User: The target is a bacterial DUF433 domain-containing protein.

Target sequence: MTQDKLWERISVDPNICHGKPCFKGTRVMLSIVLDSLAEGATPAEILADYPTLKSEDIQAALVYASPVSGTPLPYGA

Starting minibinder sequence: VSSDLSPEALLALRRFLNFIAAPFDGPPTPEEIAEARRLHDEAVRVMRATGAPAYHVERAQRFYRDLFLP

A model of the two together, with the target as the first chain:
């Protein structure tokens, strides 16, 4: 997922989640999903917890959080 | 992971999470805030009563705080 496609799925609005990154059209913060993944939640569990999300939204959260997605890789990205 | 939760705790947690994840139309209304508070408090109560791992309680508390508190 490219940076341009990432921003199609993420909102940063002061009136939603106090300006924290949320999935566009929802009040679900990316950090909530990332923390769940870090604790071992499966994508299926996350989609059951947050039915307004799609699997592409989970991918967007991972790309957003990844240091690799924000800068070129040291090895020629 | 949901497998770390009793069925009662999972149900209570999902009622809260599904409610706050629902599509929204602007800032939360007083009615939404009151219902979110009720569902949050019930989820935390049941999770603690059933020995849920701390990260489930912390997730619910952070989500509620960050969405509905100033």
């Amino acid at each position: 997922m490219t940076q341009d496609k990432l921003w199609e799925r993420i909102s940063v609005d002061p009136n939603i989640c106090h300006g924290k990154p949320c999935f566009k059209g929802t009040r679900v913060m990316l950090s909530i999903v990332l923390d769940s993944l870090a604790e071992g939640a499966t994508p299926a569990e996350i989609l059951a917890d947050y039915p307004t999300l799609k699997s592409e939204d989970i991918q967007a959260a991972l790309v957003y959080a990844s240091p690799v997605s924000g800068t070129p890789l040291p090895y020629g990205a | 992971v949901s497998s770390d939760l009793s069925p009662e705790a999972l149900l209570a947690l999902r009622r809260f999470l599904n409610f706050i994840a629902a599509p929204f139309d602007g800032p939360p209304t007083p009615e939404e805030i009151a219902e979110a508070r009720r569902l949050h408090d019930e989820a935390v109560r049941v999770m603690r009563a059933t020995g849920a791992p701390a990260y489930h309680v912390e997730r619910a508390q952070r989500f509620y705080r960050d969405l509905f508190l100033p």

Expert: All structures and outcomes here are computed predictions rather than measurements, so real binding may differ.

User: Binder helix 1 rests L17 against target D49 and Y50, while its A21 touches Y50 and hydrogen-bonds through its backbone to target T52. What does L17N+A21M do?

Expert: Predicted binding is greatly reduced, and the model cannot place the binder reliably. Losing a hydrophobic contact or crowding a tight spot could each be responsible.

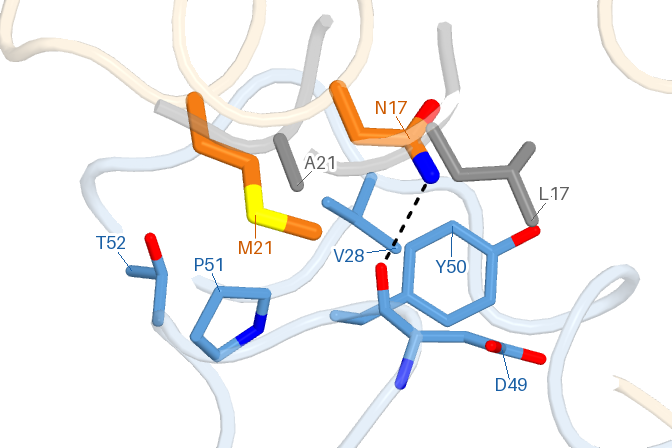
Binder L17N+A21M near target D49, Y50 and T52, with old side chains gray, new ones orange and target residues blue. Each close-up shows one of several predicted models, with close polar atoms joined by dashes; the text goes by what most predictions agree on, which may be fewer bonds.

User: Binder loop residue F24 leans on target R27. What about F24A?

Expert: It is a far better predicted binder and becomes the baseline. A24 contacts target T26 and R27 and forms a backbone-to-backbone hydrogen bond with G25. Binder N18 and P27 also gain hydrogen bonds, though S2 and R59 lose some. The smaller side chain probably lets the loop settle closer.

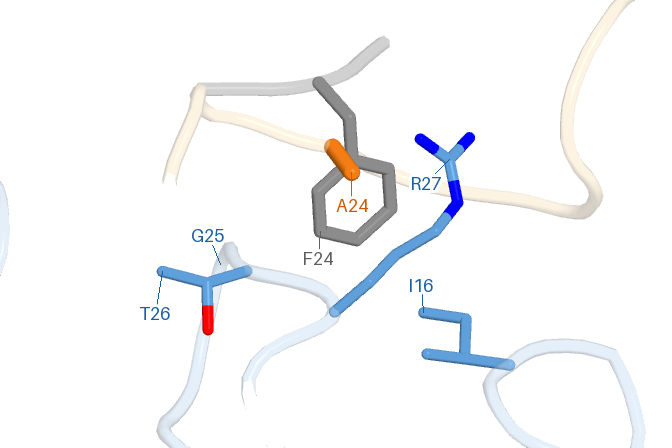
Binder F24A beside target G25, T26 and R27.

User: With A24 now against target G25, T26 and R27, how does A24Q fare?

Expert: It falls far behind in the prediction, with no dependable binding arrangement. Glutamine, like phenylalanine, may be too large for this close approach.

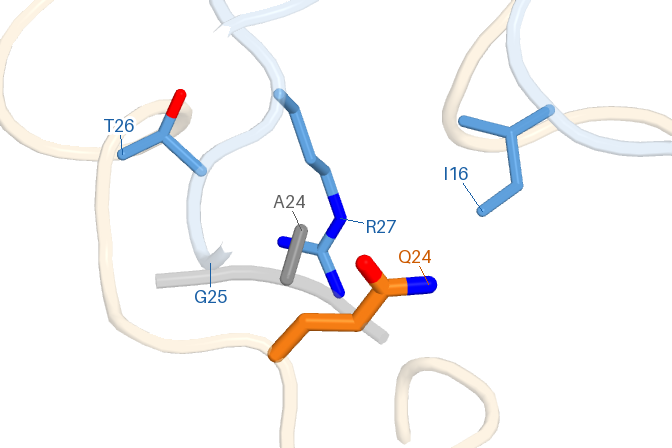
Binder A24Q beside target G25, T26 and R27.

User: The binder's terminal V1 touches target G40, and A21 meets target Y50 and T52. What happens with V1G+A21G?

Expert: Predicted binding is essentially unchanged, so the baseline stays. G1 only grazes the target. G21 keeps the backbone bond to T52 but leaves Y50, which binder I20 now contacts, perhaps in compensation.

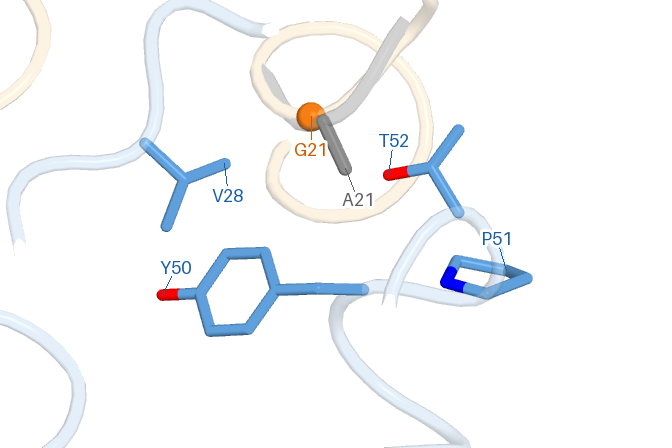
Binder A21G near target Y50, P51 and T52.

User: N18, in binder helix 1, hydrogen-bonds to the backbone of target A48 and D49 and lies against P51. And N18E?

Expert: It is much less likely to bind, by the model, which finds no convincing complex. Glutamate cannot donate hydrogen bonds as the amide does, and its charge may repel target D49.

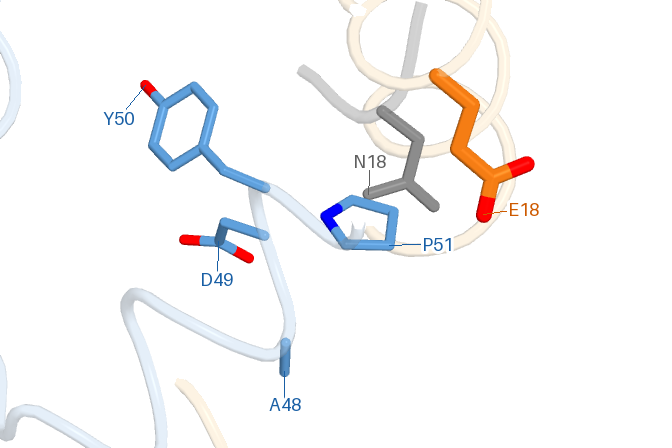
Binder N18E near target A48, D49 and P51.

User: Binder loop residue P23 sits against target T52. What does P23Q give?

Expert: It underperforms badly in silico, and its placement becomes uncertain. Proline's rigid ring may hold the loop in a shape that suits the target.

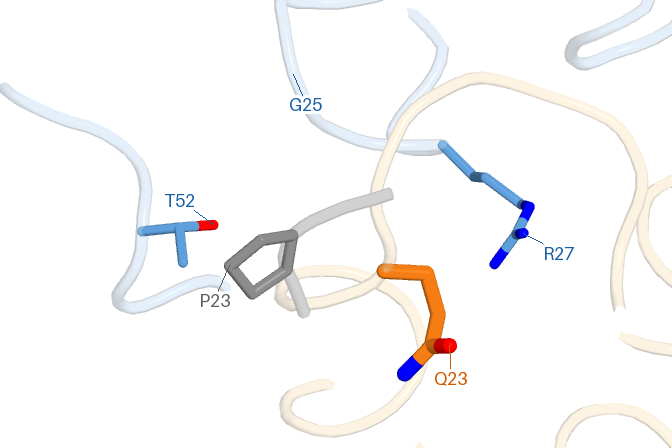
Binder P23Q overlaid on the baseline pose, near target G25, R27 and T52.

User: How about L17F, replacing the leucine that lies on target D49 and Y50?

Expert: This is a far poorer predicted binder, with no reliable docking. A broad, rigid ring may not fit where leucine does, even though both are hydrophobic.

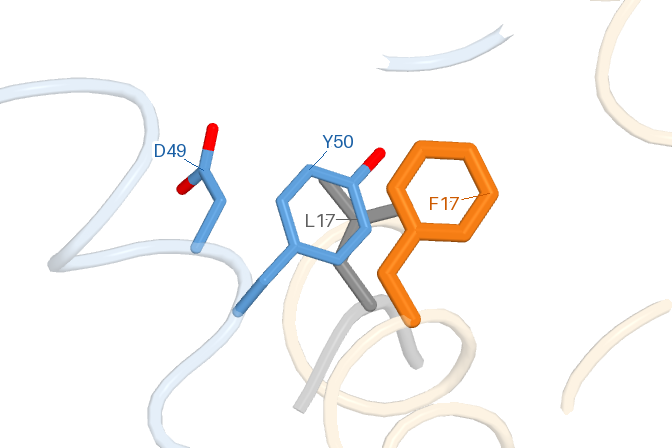
Binder L17F beside target D49 and Y50.

User: R14, in binder helix 1, touches target A48 and forms a salt bridge with D49, which binder L17 also contacts. What about R14E+L17I?

Expert: Predicted binding drops sharply, and no clear complex emerges. Reversing the charge plausibly repels D49, but isoleucine's different branching could contribute too.

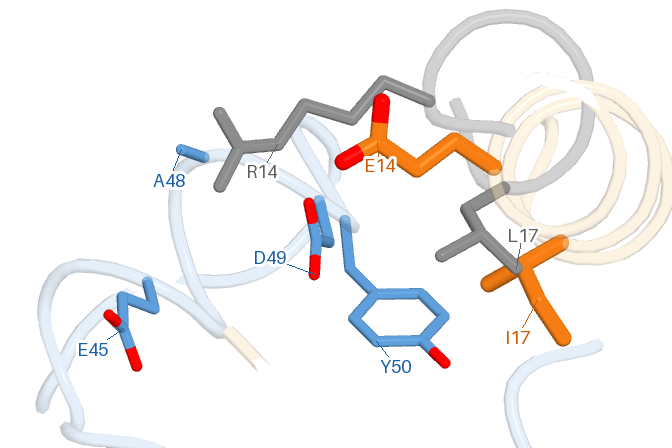
Binder R14E+L17I near target A48, D49 and Y50.

User: E32, in binder helix 2, forms a salt bridge with target R27. What if it changes along with the leucine on target Y50, in L17F+E32D?

Expert: The variant comes out far behind in the prediction, without a settled position on the target. L17F does that alone, so the effect of the shorter acid is unknown.

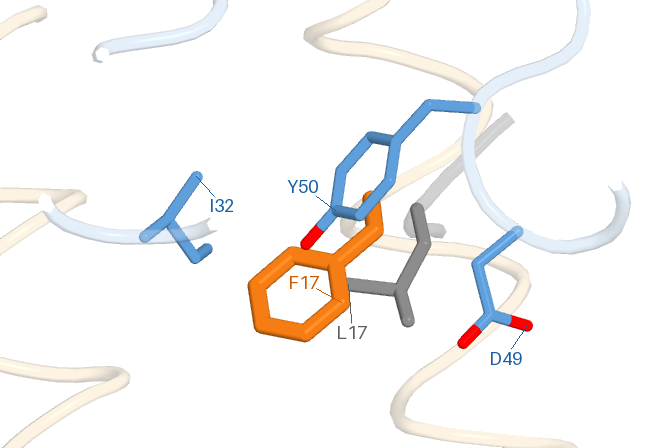
Binder L17F near target I32, D49 and Y50.

User: And L17R, at that same contact with target D49 and Y50?

Expert: It is a poorer predicted binder. R17 keeps both contacts, adding a salt bridge to D49 and a hydrogen bond to Y50, while binder S2 loses its bond to target E45. The flexible chain seems easier to accommodate than phenylalanine, but partly burying a charge may cost more than the new bonds return.

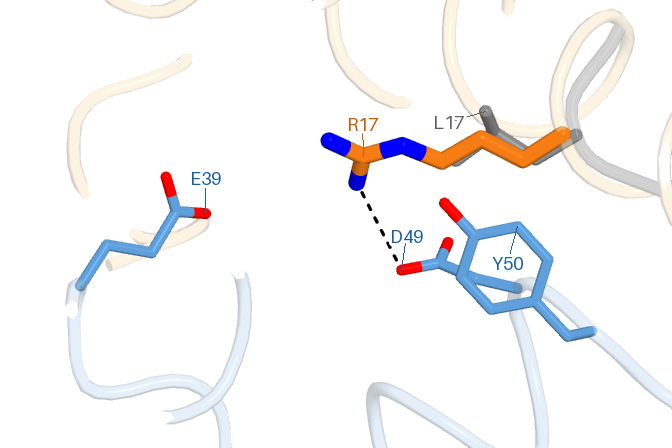
Binder L17R near target E39, D49 and Y50.

User: In the baseline, R59 of binder helix 3 forms a salt bridge with target E39, and A21 meets target Y50 and T52. How does A21I+R59N do?

Expert: It is far less likely to bind, by the model, and has no trustworthy placement. Crowding at 21, the missing charge at 59, or both could explain it.

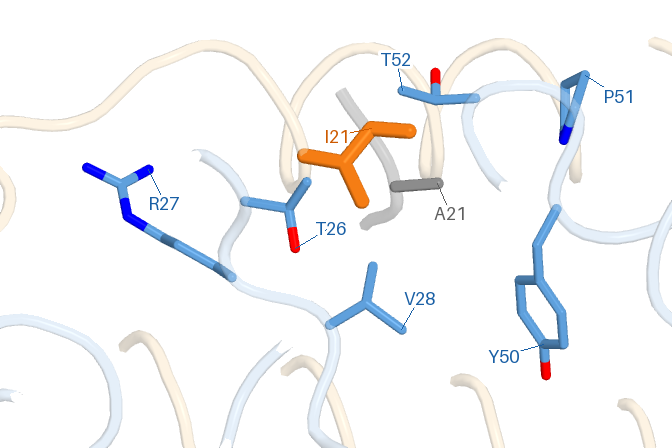
Binder A21I near target V28, Y50 and T52.

User: Binder loop residue A22 only brushes target G25 and T26. What does A22N do?

Expert: Predicted binding is greatly reduced, leaving the complex poorly defined. Such light contacts do not explain this, though an altered loop conformation is possible.

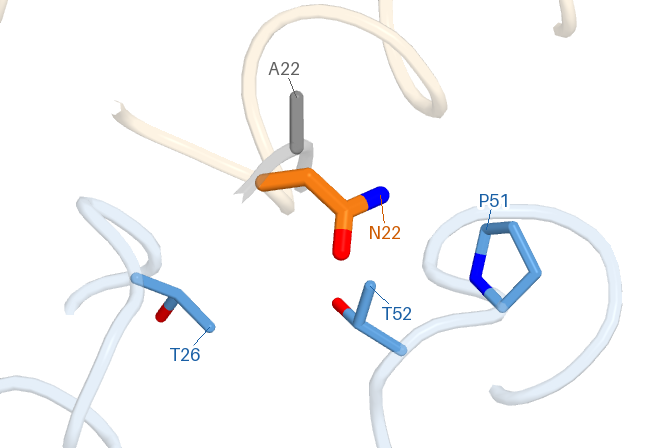
Binder A22N overlaid on the baseline pose, near target T26, P51 and T52.

User: And A22L, at the same lightly touching position?

Expert: Predicted binding is about the same, and the baseline still carries only F24A. L22 also just skims target G25 and T26, while binder P23 loses its contact with target T52 and P27 its bond to target R27. Size alone therefore seems not to be asparagine's problem.

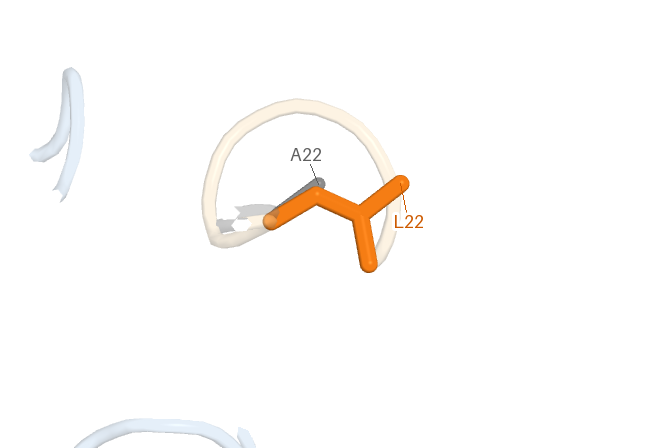
Binder A22L, with no target residue close enough to be drawn.

User: In binder helix 3, F63 contacts target I32 and L67 contacts target M29. What about F63Y+L67A?

Expert: It outperforms the baseline in silico, and both substitutions carry forward. Y63 stays on I32, while A67 meets target R27. Binder I20 gains contacts with target R27 and V28, including a backbone hydrogen bond, although the loop prolines lose some of theirs. The helices may seat differently, but neither substitution can be credited alone.

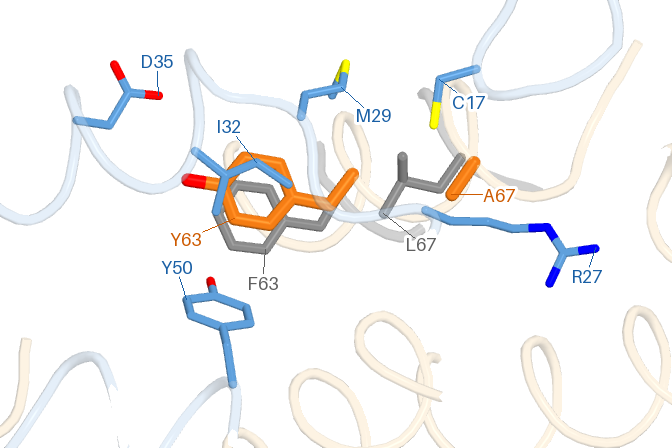
Binder F63Y+L67A near target R27, M29 and I32.

User: Y55, also in binder helix 3, rests on target E39, and A21 still meets target Y50 and T52. How does A21L+Y55A fare?

Expert: It underperforms heavily in silico, with no credible docking. Added bulk at 21 and loss of the aromatic contact are both plausible causes.

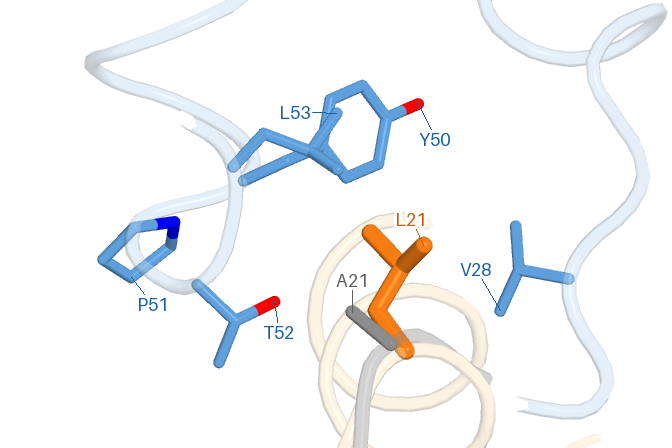
Binder A21L near target V28, Y50, T52 and L53.

User: Binder S2 hydrogen-bonds to target E45. What if it changes alongside that same alanine, in S2Y+A21L?

Expert: Predicted binding is again much reduced, though a complex is modelled. Y2 contacts target D49 and hydrogen-bonds to Y50, and L21 touches target V28, Y50 and T52 but lacks the backbone bond. Binder R14, L17 and N18 all lose contacts, suggesting that one or both larger residues displace helix 1.

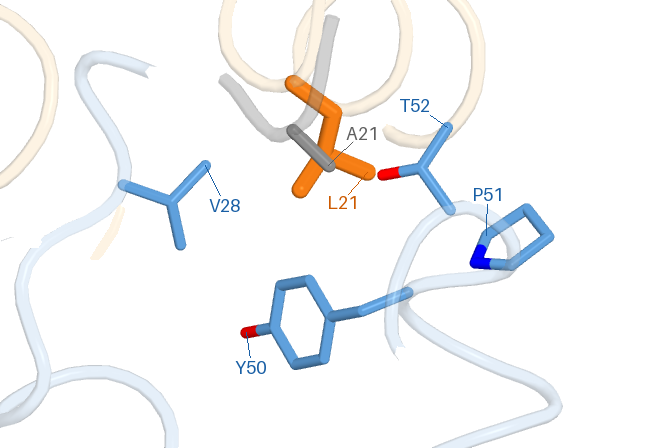
Binder A21L near target V28, Y50, P51 and T52.

User: What about A21E+R59G, replacing the alanine on target Y50 and the arginine paired with target E39?

Expert: It is a far poorer predicted binder that the model cannot position with confidence. Glutamate may be too large and polar for this spot, while glycine removes the salt bridge and may loosen helix 3.

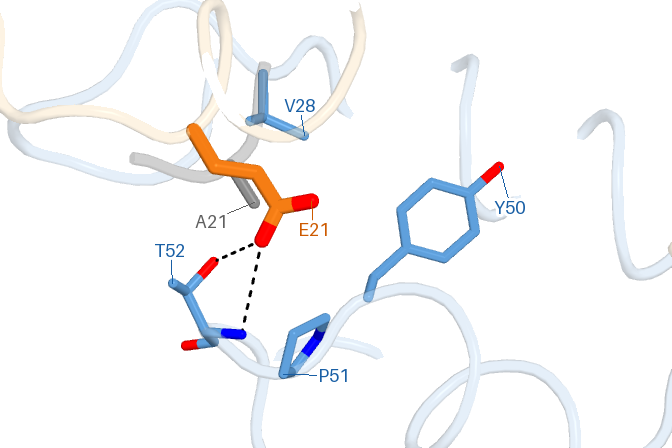
Binder A21E near target V28, Y50 and T52.

User: Binder V1 now only grazes target E39, A41 and E45, while I20 in helix 1 contacts target V28 and R27, bonding to the latter's backbone. What does V1S+I20A do?

Expert: It comes out ahead in the prediction and becomes the baseline. S1 forms a backbone-to-backbone hydrogen bond with E39, while A20 scarcely reaches R27. Binder S2 and P27 regain backbone bonds, and P23 returns to target T52. Smaller residues may let the terminus and loop settle, though their separate effects are unknown.

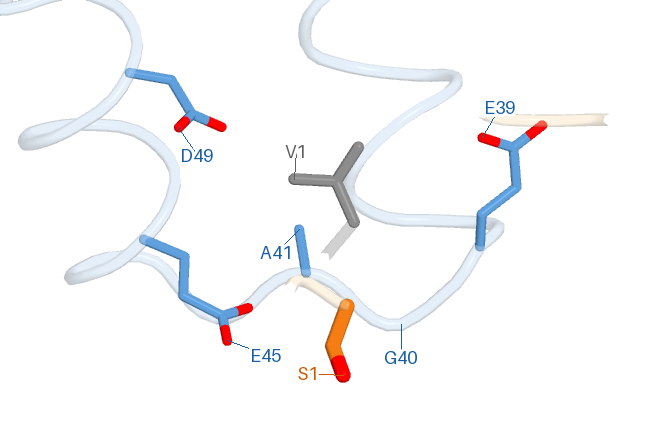
Binder V1S near target E39, G40 and E45.

User: D66, in binder helix 3, lies against target K20 and M29. And D66L?

Expert: Predicted binding is roughly unchanged, so D66 stays. L66 keeps M29 and trades K20 for target H18, suggesting that a negative charge is not essential here.

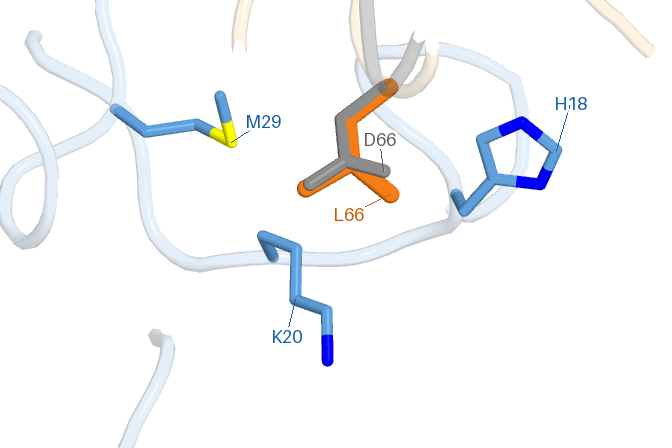
Binder D66L near target H18, K20 and M29.

User: Which design is best overall?

Expert: The one carrying V1S+I20A+F24A+F63Y+L67A. It is a far better predicted binder than the start, with a confidently modelled interface.

Its sequence: SSSDLSPEALLALRRFLNFAAAPADGPPTPEEIAEARRLHDEAVRVMRATGAPAYHVERAQRYYRDAFLP

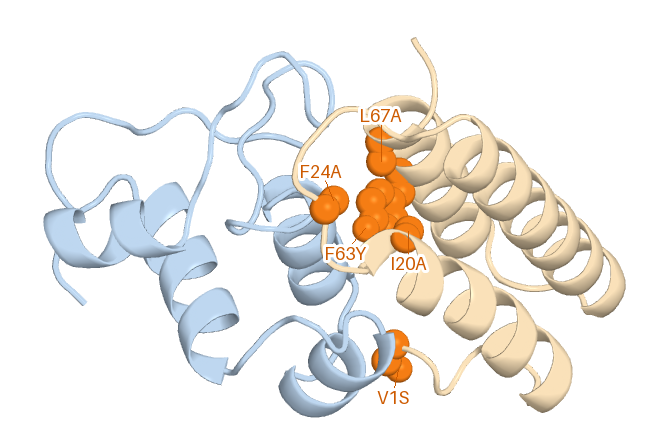
The whole final complex, with the target pale blue, the binder pale orange and side chains that differ from the start as orange spheres.

User: What does this target want from a binder?

Expert: The predictions favor a close fit of binder helix 1 against target A48 to T52. That means leucine at 17 rather than phenylalanine or arginine, asparagine at 18 to bond with the target backbone, and probably arginine at 14 to pair with target D49. Acids are best avoided near that aspartate. Position 21 appears to need alanine or glycine, although every larger residue there comes with a second substitution.

In the binder loop along target G25 to R27, they favor proline at 23 and a small alanine at 24, the clearest single gain. Position 22 accepts alanine or leucine but not asparagine.

Elsewhere, the best modelled complex pairs binder E32, R59 and R62 with target R27, E39 and D35, respectively, though no variant isolates these salt bridges. Binder Y63 lies among target V28, M29, I32 and Y50 and hydrogen-bonds to the backbone of R27. On the binder, Y63 with A67 and S1 with A20 are favored as pairs, while 66 tolerates aspartate or leucine. Above all, the predictions favor avoiding bulk where the two backbones meet.